# Design review: a minibinder against a ChsH2 OB-fold protein

The starting design is an 80-residue minibinder that rests two helices and a strand against its target, a ChsH2 C-terminal OB-fold domain-containing protein from Pseudomonadota.

Target sequence: MNTRPIAAGILTDEQPPHLIGGRDRETGRIVFPMPVGTEGEAFEPVPLARSGTIWSWTVQRFPPKSPPYAGPEPFEPYAVGYVELPGEVIVESRLTGFTFDQLDCGLPVQLTTVPFGTAADGAALHTYAFGPAA

Starting design: RRFSREVREALAYIFRKGQASPGIELPDDFDEAIREIRRLPESLRRLLEILLDNVEAGGEFYFEYEGRTVRITRDSVEVR

The predicted pose of the binder on its target:
């Protein structure tokens, strides 16, 4: 069954996929996601590392104000945090595949994809997440 | 106020850690950063939203500082 990402320009097409960041052409600074529009002209798209460590985390125990919650009913708490990709950038992500007691700063994590609803045409959608390192 | 000062120091650290690079100048003064919220990088604004939402609701937020974990709650900042 085919699945596609919820947004273009976030994940590379290769297997395994990488997140797409931007490298500033003048400074070499890496950002995520790759900027679009006129701001993106200053950046070159680059694939980011697939492995990192948890830099920060929390458990979202109630529906967030932003972005709107699109998860199961009734609301189920989920882990969210920031993953440091070494030498690159810190990325906001859901943290999947862990019990909450397993989470701690410095925990190794690896890029994965998770189901994220269904498009109007019936196609299954996915988005990126970080989970247990292989 | 202890929470306010410690939260300011935590935010300054997060701000520098997440956005430090050549060519980006970050405020060193927390009060200036709050006053100039529109000029903060998007990632720091998102962190502030997540932090404030969870801490105001009685939850907790964790982040790494110099190899240690910092835990922020409504009433405290703790290093472990």
């Amino acid at each position: 069954m085919n699945t596609r990402p919820i947004a273009a320009g976030i994940l590379t097409d290769e297997q395994p996929p990488h997140l797409i960041g931007g490298r500033d052409r003048e400074t070499g600074r890496i950002v995520f996601p790759m900027p679009v529009g006129t701001e993106g002209e200053a950046f070159e798209p680059v694939p980011l590392a697939r492995s990192g460590t948890i830099w920060s985390w929390t458990v979202q125990r109630f529906p967030p104000k932003s972005p709107p919650y699109a998860g199961p009913e009734p609301f189920e708490p989920y882990a969210v945090g920031y993953v440091e990709l070494p030498g690159e950038v810190i990325v906001e992500s859901r943290l999947t595949g862990f019990t909450f007691d397993q989470l701690d700063c410095g925990l190794p994590v690896q890029l994965t994809t998770v189901p994220f609803g269904t498009a109007a045409d019936g196609a299954a959608l996915h988005t990126y997440a970080f989970g247990p390192a292989a | 106020r202890r929470f306010s000062r410690e939260v300011r120091e935590a935010l300054a650290y997060i701000f520098r850690k997440g956005q430090a690079s050549p060519g980006i100048e970050l405020p060193d003064d927390f009060d200036e950063a709050i006053r100039e919220i529109r000029r903060l990088p998007e990632s720091l604004r998102r962190l502030l939203e997540i932090l404030l939402d969870n801490v105001e609701a009685g939850g907790e937020f964790y982040f790494e500082y110099e190899g240690r974990t910092v835990r922020i709650t409504r009433d405290s900042v703790e290093v472990r």

Every structure and every shift in binding described here is predicted, not measured.

On the binder's helix 1, Tyr13, Ile14 and Lys17 gather around target Trp55. Helix 3 sets its Leu47 against target Tyr82 and its Ala57 against target Phe62. Strand 1 pairs with a target strand, its Tyr62 and Glu64 making backbone hydrogen bonds with target Trp57 and Trp55.

Each variant alters the incumbent, the best binder so far, and its changes carry forward only if it ranks higher.

## 1. Positions 24 and 54

This variant changes isoleucine 24 to tyrosine and asparagine 54 to phenylalanine. Ile24 has no stable target contact, while Asn54, on helix 3, skims target residues Thr58 to Phe62.

According to the prediction, the pair makes the binder worse at holding the target. No reliable pose emerges, so contacts cannot explain the loss.

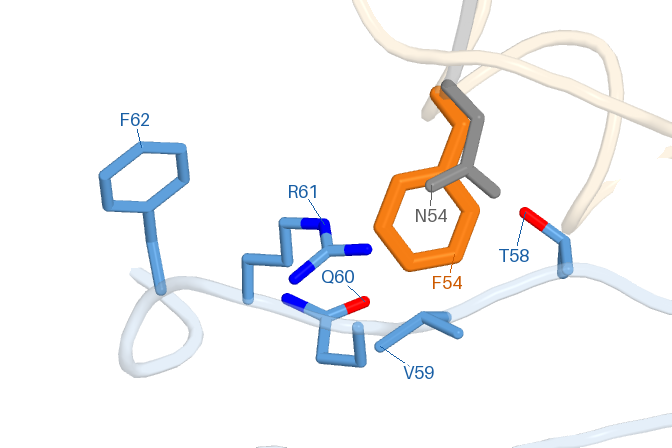
Asparagine 54 to phenylalanine, with the old side chain gray, the new one orange and target Thr58 to Phe62 blue. In every panel, a dashed line is a polar contact in that particular model; the discussion ignores those that don't recur across predictions.

## 2. Positions 21, 24 and 69

The changes are serine 21 to tyrosine, isoleucine 24 to tryptophan and threonine 69 to arginine. Only Thr69, on strand 2, steadily engages the target, hydrogen-bonding to its Asp104 and touching its Cys105.

Assessed computationally, the variant underperforms the incumbent. Its placement is uncertain, and no single change can be blamed.

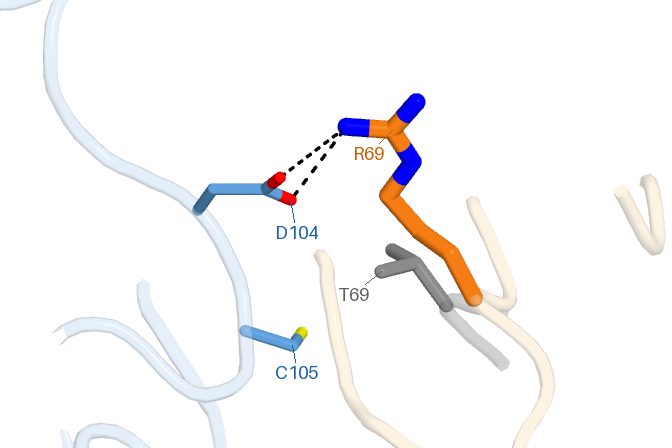
Threonine 69 to arginine, beside target Asp104 and Cys105.

## 3. Positions 50 and 61

Isoleucine 50 to arginine comes with phenylalanine 61 to alanine. Ile50 grazes target Thr58, Tyr82 and Glu92, and Phe61 rests against target Ser56 and Thr58.

With these changes, the target is expected to find the binder a looser partner. Losing two hydrophobic side chains may matter, but there is no dependable pose to check.

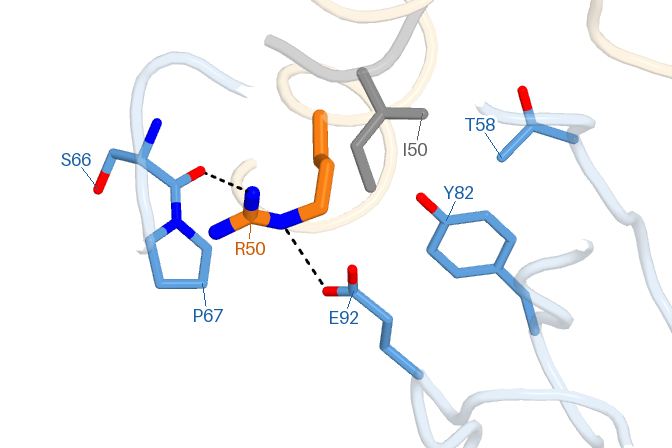
Isoleucine 50 to arginine, near target Thr58, Tyr82 and Glu92.

## 4. Positions 22 and 44

This variant changes proline 22 to alanine in helix 1 and leucine 44 to arginine in helix 3. Neither original residue keeps contact with the target.

The predicted binding call is a large gain, and the variant becomes the incumbent. Ala22 only brushes target Val31 and Phe32, as Arg44 does target Glu39. However, binder Ser21 now hydrogen-bonds to the target backbone at Phe32 and Ile90, and the backbone of binder Leu47 bonds to target Glu92, while binder Gln19 and Thr69 lose their hydrogen bonds. Removing proline plausibly frees the neighboring backbone to pair, though arginine's attraction to the glutamate may contribute.

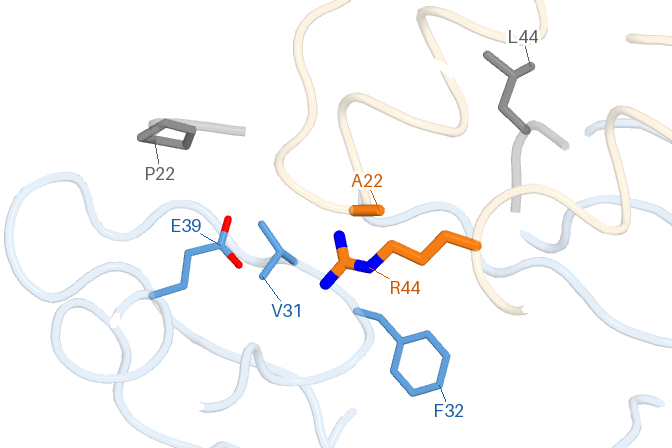
Leucine 44 to arginine and proline 22 to alanine near target Val31, Phe32 and Glu39, with the old binder laid onto the new pose.

## 5. Positions 51, 62 and 64

The changes are leucine 51 to lysine, tyrosine 62 to arginine and glutamate 64 to lysine. Leu51 has no regular partner. Besides pairing through their backbones, Tyr62 lies against target Trp57 and Glu64 against target Cys105.

The modelled effect is strongly unfavorable. The strand pairing survives, Lys64 forms a salt bridge with target Glu84, and Lys51 meets target Tyr82. The cost may come from losing the ring at position 62 or bringing charge into an aromatic patch.

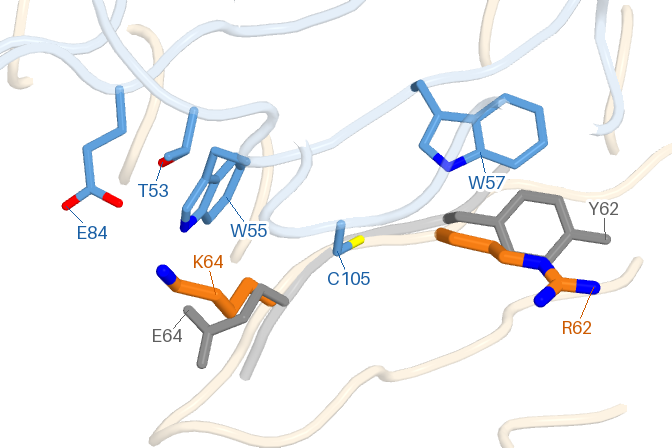
Tyrosine 62 to arginine and glutamate 64 to lysine, with target Trp55, Trp57, Glu84 and Cys105.

## 6. Positions 54, 62 and 66

This variant changes asparagine 54 to glutamine, tyrosine 62 to glutamate and glutamate 66 to proline. In the incumbent, Asn54 hydrogen-bonds to target Thr58 and the Val59 backbone, Tyr62 pairs with target Trp57, and loop residue Glu66 is unengaged.

Together they greatly weaken predicted binding. Gln54 trades its bonds for contact with target Phe62, Glu62 leaves target Trp57 for a backbone bond to Thr58, and Pro66 meets target Trp55. Binder Ser21 also releases target Phe32, suggesting that several anchors slip at once.

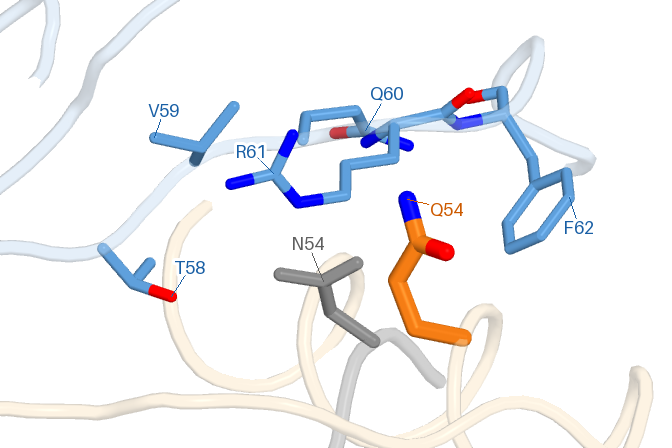
Asparagine 54 to glutamine, beside target Thr58 to Phe62.

## 7. Positions 13, 21 and 62

The changes are tyrosine 13 to leucine, serine 21 to leucine and tyrosine 62 to methionine. The tyrosines touch target Trp55 and Trp57 respectively, and Ser21 bonds to target Phe32 and Ile90.

According to the prediction, the binder becomes far worse at holding the target. Leu13 loses contact, and Leu21 leans on target Tyr82 and Ile90 without serine's hydrogen bonds. Met62 preserves the strand pairing. Hydrophobic contact apparently fails to replace the lost bonds and rings.

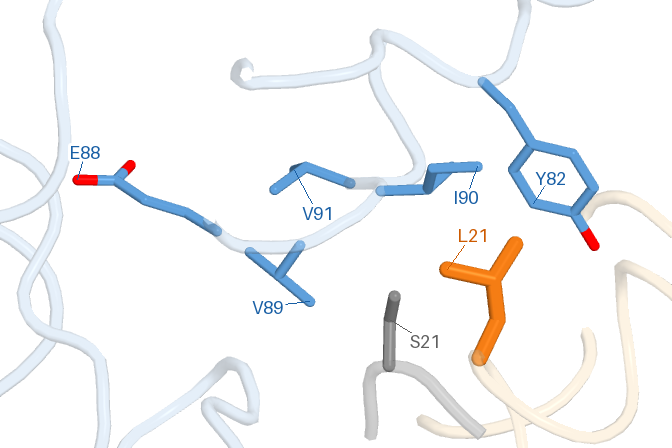
Serine 21 to leucine, near target Tyr82 and Ile90.

## 8. Positions 22 and 46

Alanine 22 to phenylalanine accompanies arginine 46 to leucine. Ala22 lightly touches target Val31 and Phe32, while Arg46, on helix 3, lies against target Pro68.

Assessed in the model, this binder underperforms the incumbent. Phe22 merely grazes target Tyr82, and the Leu46 backbone bonds to target Glu92. Binder Ala20 loses its backbone bond to target Arg29, perhaps because the nearby ring disturbs helix 1.

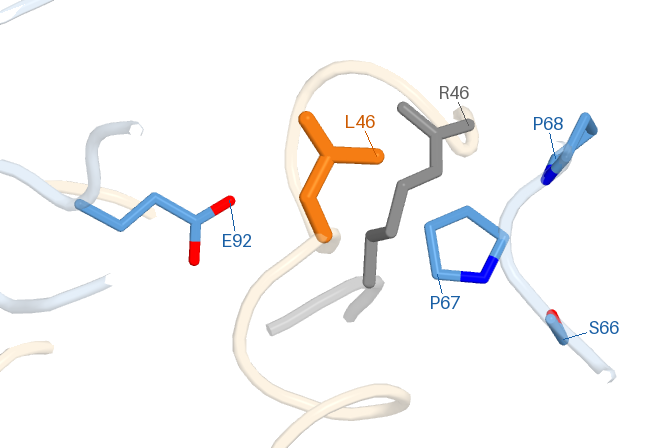
Arginine 46 to leucine, near target Pro68 and Glu92.

## 9. Positions 22, 53 and 57

This variant changes alanine 22 to leucine, aspartate 53 to glutamine and alanine 57 to serine. Ala22 skims target Val31 and Phe32, Asp53 forms a salt bridge with target Lys65, and Ala57 touches target Phe62.

The target is predicted to find it an essentially unchanged partner. Leu22 and Gln53 make only glancing contacts, and Ser57 keeps alanine's. The salt bridge seems dispensable in this combination.

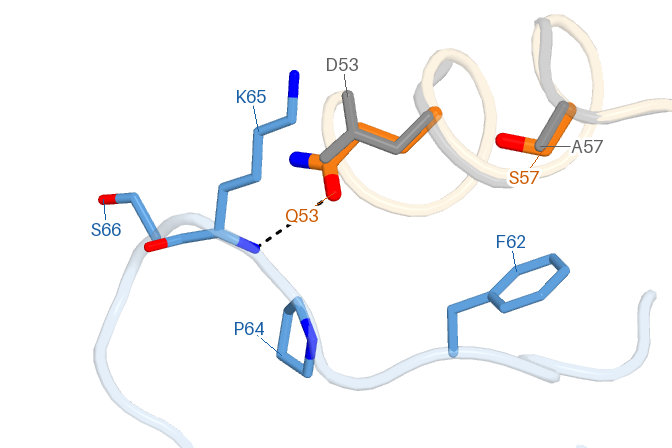
Aspartate 53 to glutamine and alanine 57 to serine, with target Phe62 and Lys65.

## 10. Positions 18, 22 and 63

The changes are glycine 18 to methionine, alanine 22 to glutamine and phenylalanine 63 to alanine. Gly18 just reaches target Tyr82, Ala22 brushes target Val31 and Phe32, and Phe63 covers target Trp55 and Ser56.

The computed binding call is a loss. Met18 reaches target Trp55 and Tyr82, and Gln22 bonds to the target's Ile90 backbone, but Ala63 retains little contact. Binder Tyr13 and Ser21 also release target Trp55 and Phe32 respectively. These losses probably outweigh the additions.

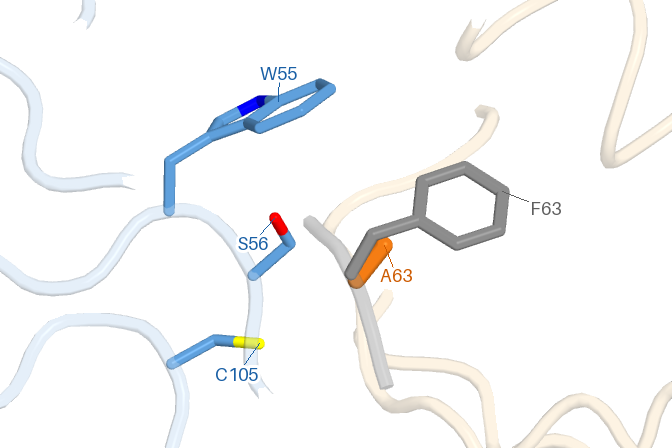
Phenylalanine 63 to alanine, beside target Trp55, Ser56 and Cys105.

## 11. Positions 13 and 47

Tyrosine 13 to serine comes with leucine 47 to tyrosine. Tyr13 touches target Trp55, and Leu47 sits on a target patch formed by Val80, Gly81, Tyr82 and Glu92.

The modelled effect is neutral. Ser13 loses contact, while Tyr47 keeps the patch and adds hydrogen bonds to target Ser56 and the Trp57 backbone. Binder Phe61 loses its contact with those same residues, so gains and losses may cancel.

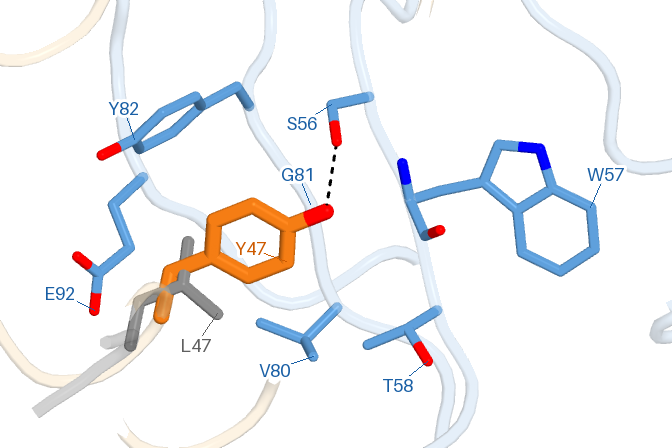
Leucine 47 to tyrosine, among target Ser56, Trp57, Val80, Tyr82 and Glu92.

## 12. Positions 22, 48 and 63

This variant changes alanine 22 to glutamine, leucine 48 to valine and phenylalanine 63 to tyrosine. Ala22 grazes target Val31 and Phe32, Leu48 has no lasting contact, and Phe63 rests on target Trp55 and Ser56.

The set improves predicted binding, and all three changes carry forward. Tyr63 keeps phenylalanine's partners, Val48 stays unengaged, and Gln22 adds a faint touch on target Glu92. Such similar contacts do not explain the gain.

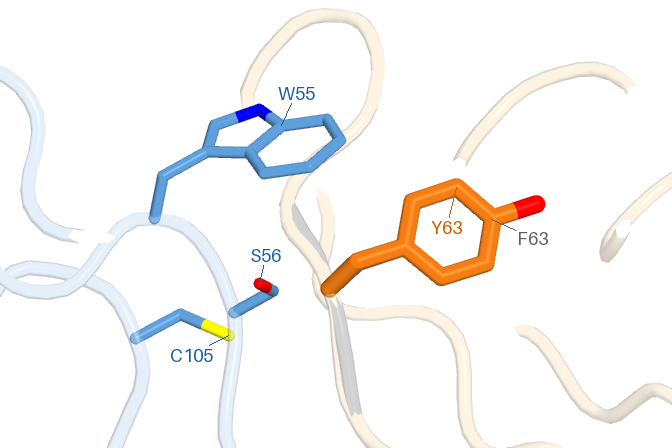
Phenylalanine 63 to tyrosine, beside target Trp55, Ser56 and Cys105.

## 13. Positions 20 and 22

The changes are alanine 20 to tryptophan and glutamine 22 to leucine. The Ala20 backbone bonds to target Arg29, and Gln22 skims target Val31, Phe32 and Glu92.

According to the prediction, the pair makes the binder much worse at holding the target. Trp20 lies against target Arg29 and Val31 and takes over the backbone bond to target Phe32 from binder Ser21. Leu22 loses contact. Since variant 9 tolerates that leucine, displacement of Ser21 by tryptophan is the likelier cause.

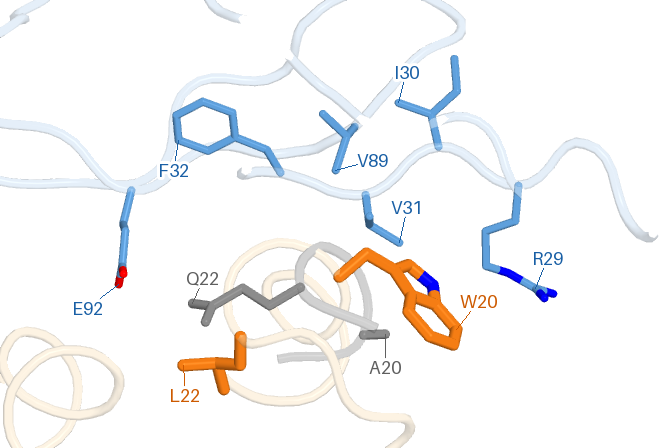
Alanine 20 to tryptophan and glutamine 22 to leucine, with target Arg29, Val31, Phe32 and Glu92.

## 14. Positions 21 and 54

Serine 21 to tyrosine accompanies asparagine 54 to glutamate. Ser21 hydrogen-bonds to target Phe32 and Ile90, and Asn54 to target Thr58 and Val59.

Assessed computationally, the variant underperforms the incumbent. Tyr21 keeps the bond to target Phe32, but the other moves to the target's Glu88 backbone. Glu54 shifts to the target backbone at Arg61 and Phe62. Both sites may prefer shorter polar side chains.

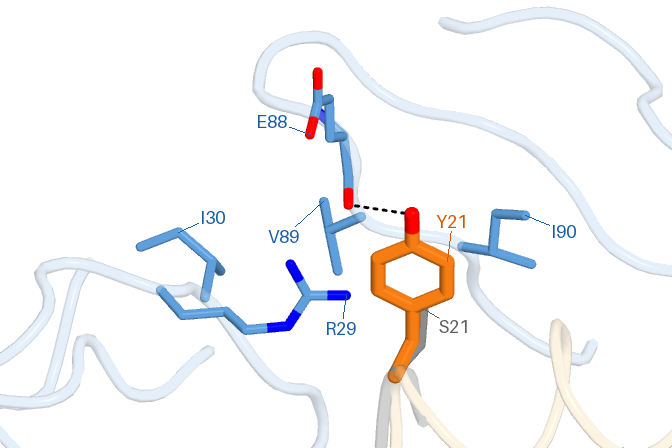
Serine 21 to tyrosine, near target Glu88, Val89 and Ile90.

## 15. Positions 53, 54 and 62

This variant changes aspartate 53 to leucine, asparagine 54 to glutamine and tyrosine 62 to glutamate. Asp53 touches target Lys65, Asn54 bonds to target Thr58 and Val59, and Tyr62 pairs with target Trp57.

The target is expected to find this a far looser partner. Leu53 disengages, and Gln54 bonds instead to the target's Arg61 backbone. Glu62 holds target Trp57 but brings negative charge near target Asp104. Repulsion may contribute, although variant 6 shares Gln54 and Glu62 and suffers without that close approach.

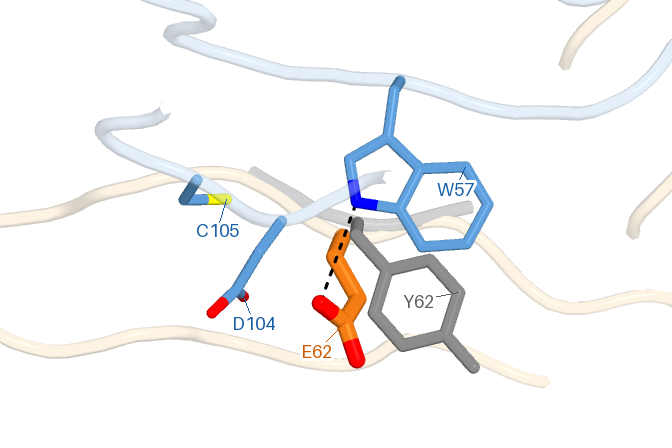
Tyrosine 62 to glutamate, beside target Trp57, Asp104 and Cys105.

## 16. Positions 47 and 61

The changes are leucine 47 to methionine and phenylalanine 61 to valine. Leu47 covers target Val80, Gly81, Tyr82 and Glu92, while Phe61 lies along target Ser56 to Thr58.

The predicted binding call is a gain, making this the incumbent. Met47 occupies the same patch, and Val61 keeps only light contact. Hydrogen bonds appear from binder Gln22 to target Glu92 and from the binder's Tyr62 backbone to target Ser56, while binder Tyr63 leaves target Trp55. Flexible methionine and smaller valine may together let the surfaces settle.

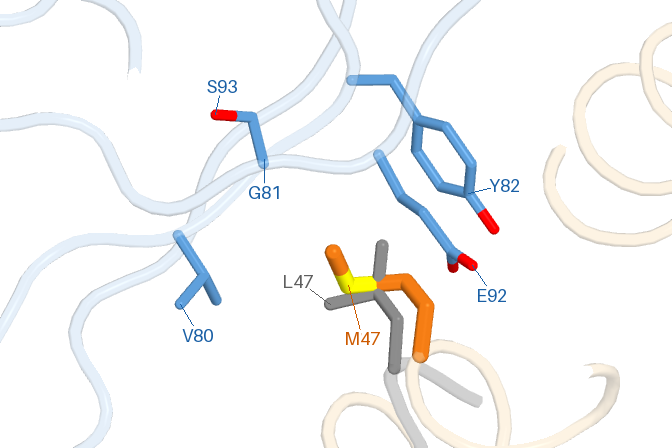
Leucine 47 to methionine, against target Val80, Gly81, Tyr82 and Glu92.

## 17. Positions 63 and 64

Tyrosine 63 to leucine comes with glutamate 64 to methionine. Tyr63 touches target Ser56, and Glu64 pairs with target Trp55 and touches Cys105.

The computed effect is negligible. Both new side chains contact target Trp55, and the strand pairing persists, presumably because it depends on backbone atoms. Binder Asn54 exchanges its usual bonds for one to target Gln60 without evident net cost.

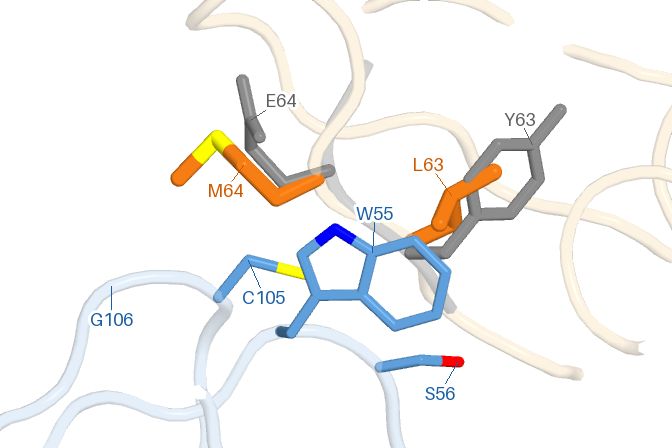
Glutamate 64 to methionine and tyrosine 63 to leucine, with target Trp55, Ser56 and Cys105.

## 18. Positions 44, 57 and 62

This variant changes arginine 44 to glutamate, alanine 57 to leucine and tyrosine 62 to histidine. Arg44 now forms a salt bridge with target Glu39, Ala57 touches target Phe62, and Tyr62 engages target Ser56 and Trp57.

The set has no appreciable effect on predicted binding. Glu44 loses the bridge, while Leu57 and His62 keep their predecessors' contacts. This suggests that the bridge is not essential and that another aromatic ring can serve at position 62.

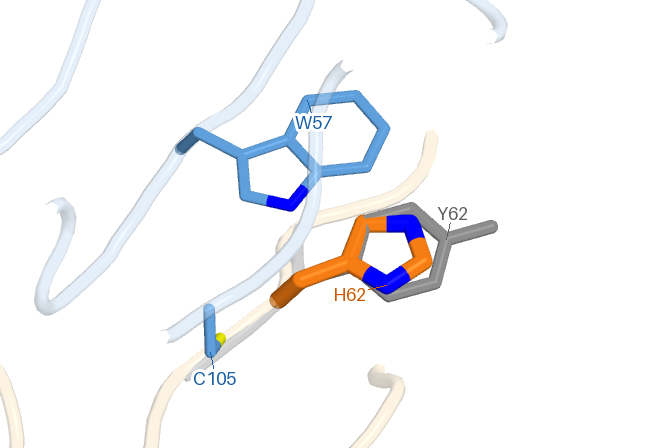
Tyrosine 62 to histidine, beside target Trp57 and Cys105.

## 19. Positions 14 and 50

The changes are isoleucine 14 to lysine and isoleucine 50 to threonine. Ile14 lies against target Trp55 and Tyr82, and Ile50 against target Gln60.

According to the prediction, the binder is no better or worse at holding the target. Lys14 keeps both aromatic contacts, probably through its hydrocarbon stem, while Thr50 touches only lightly. Binder Gln22 gains bonds to the target backbone at Phe32 and Ile90, possibly offsetting the Phe32 bond that binder Ser21 loses.

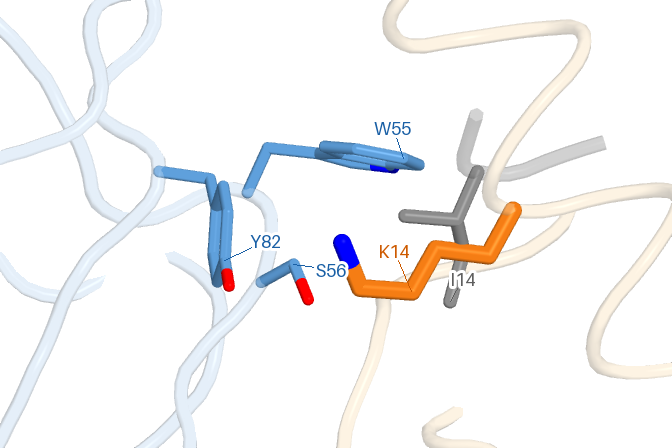
Isoleucine 14 to lysine, near target Trp55 and Tyr82.

## The resulting design

Variant 16 is the best overall, with predicted binding far better than the starting design's. It differs from the start by carrying Gln22, Arg44, Met47, Val48, Val61 and Tyr63.

Final design: RRFSREVREALAYIFRKGQASQGIELPDDFDEAIREIRRLPESRRRMVEILLDNVEAGGEVYYEYEGRTVRITRDSVEVR

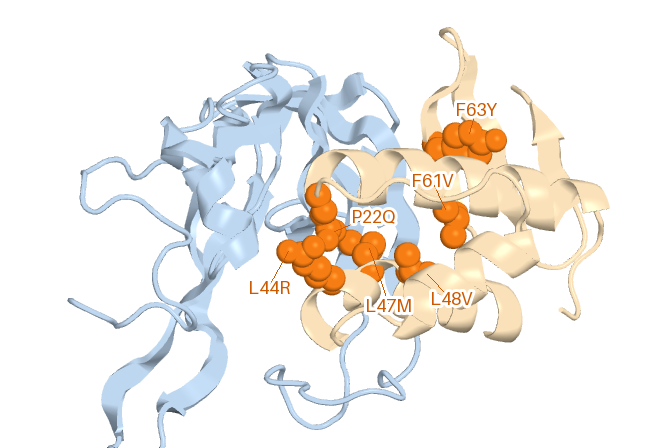
The final complex, with the target pale blue, the binder pale orange and side chains that differ from the start as orange spheres.

## What this target wants

The predictions favor a binder strand that pairs with target Trp55 and Trp57 through positions 64 and 62. Position 62 appears to want a ring, either tyrosine or histidine, since every variant with arginine, glutamate or methionine there fares far worse. Position 63 suits a large aromatic or hydrophobic residue, 64 accepts glutamate or methionine, and valine suffices at 61.

On helix 1, they favor a small residue at 20, serine at 21 to bond with the target backbone, and alanine or glutamine over proline at 22. On helix 3, they favor a sizable, largely hydrophobic residue such as methionine at 47, against target Val80 and Tyr82, and asparagine at 54, beside target Thr58. Binder positions 14 and 57 look permissive, and the salt bridges from 44 and 53 look optional.

The modelled losses argue against bulk at binder positions 20 and 21, larger residues at 54, a nonaromatic residue at 62 and alanine at 63. Because every variant combines changes, each of these single-position preferences remains an inference.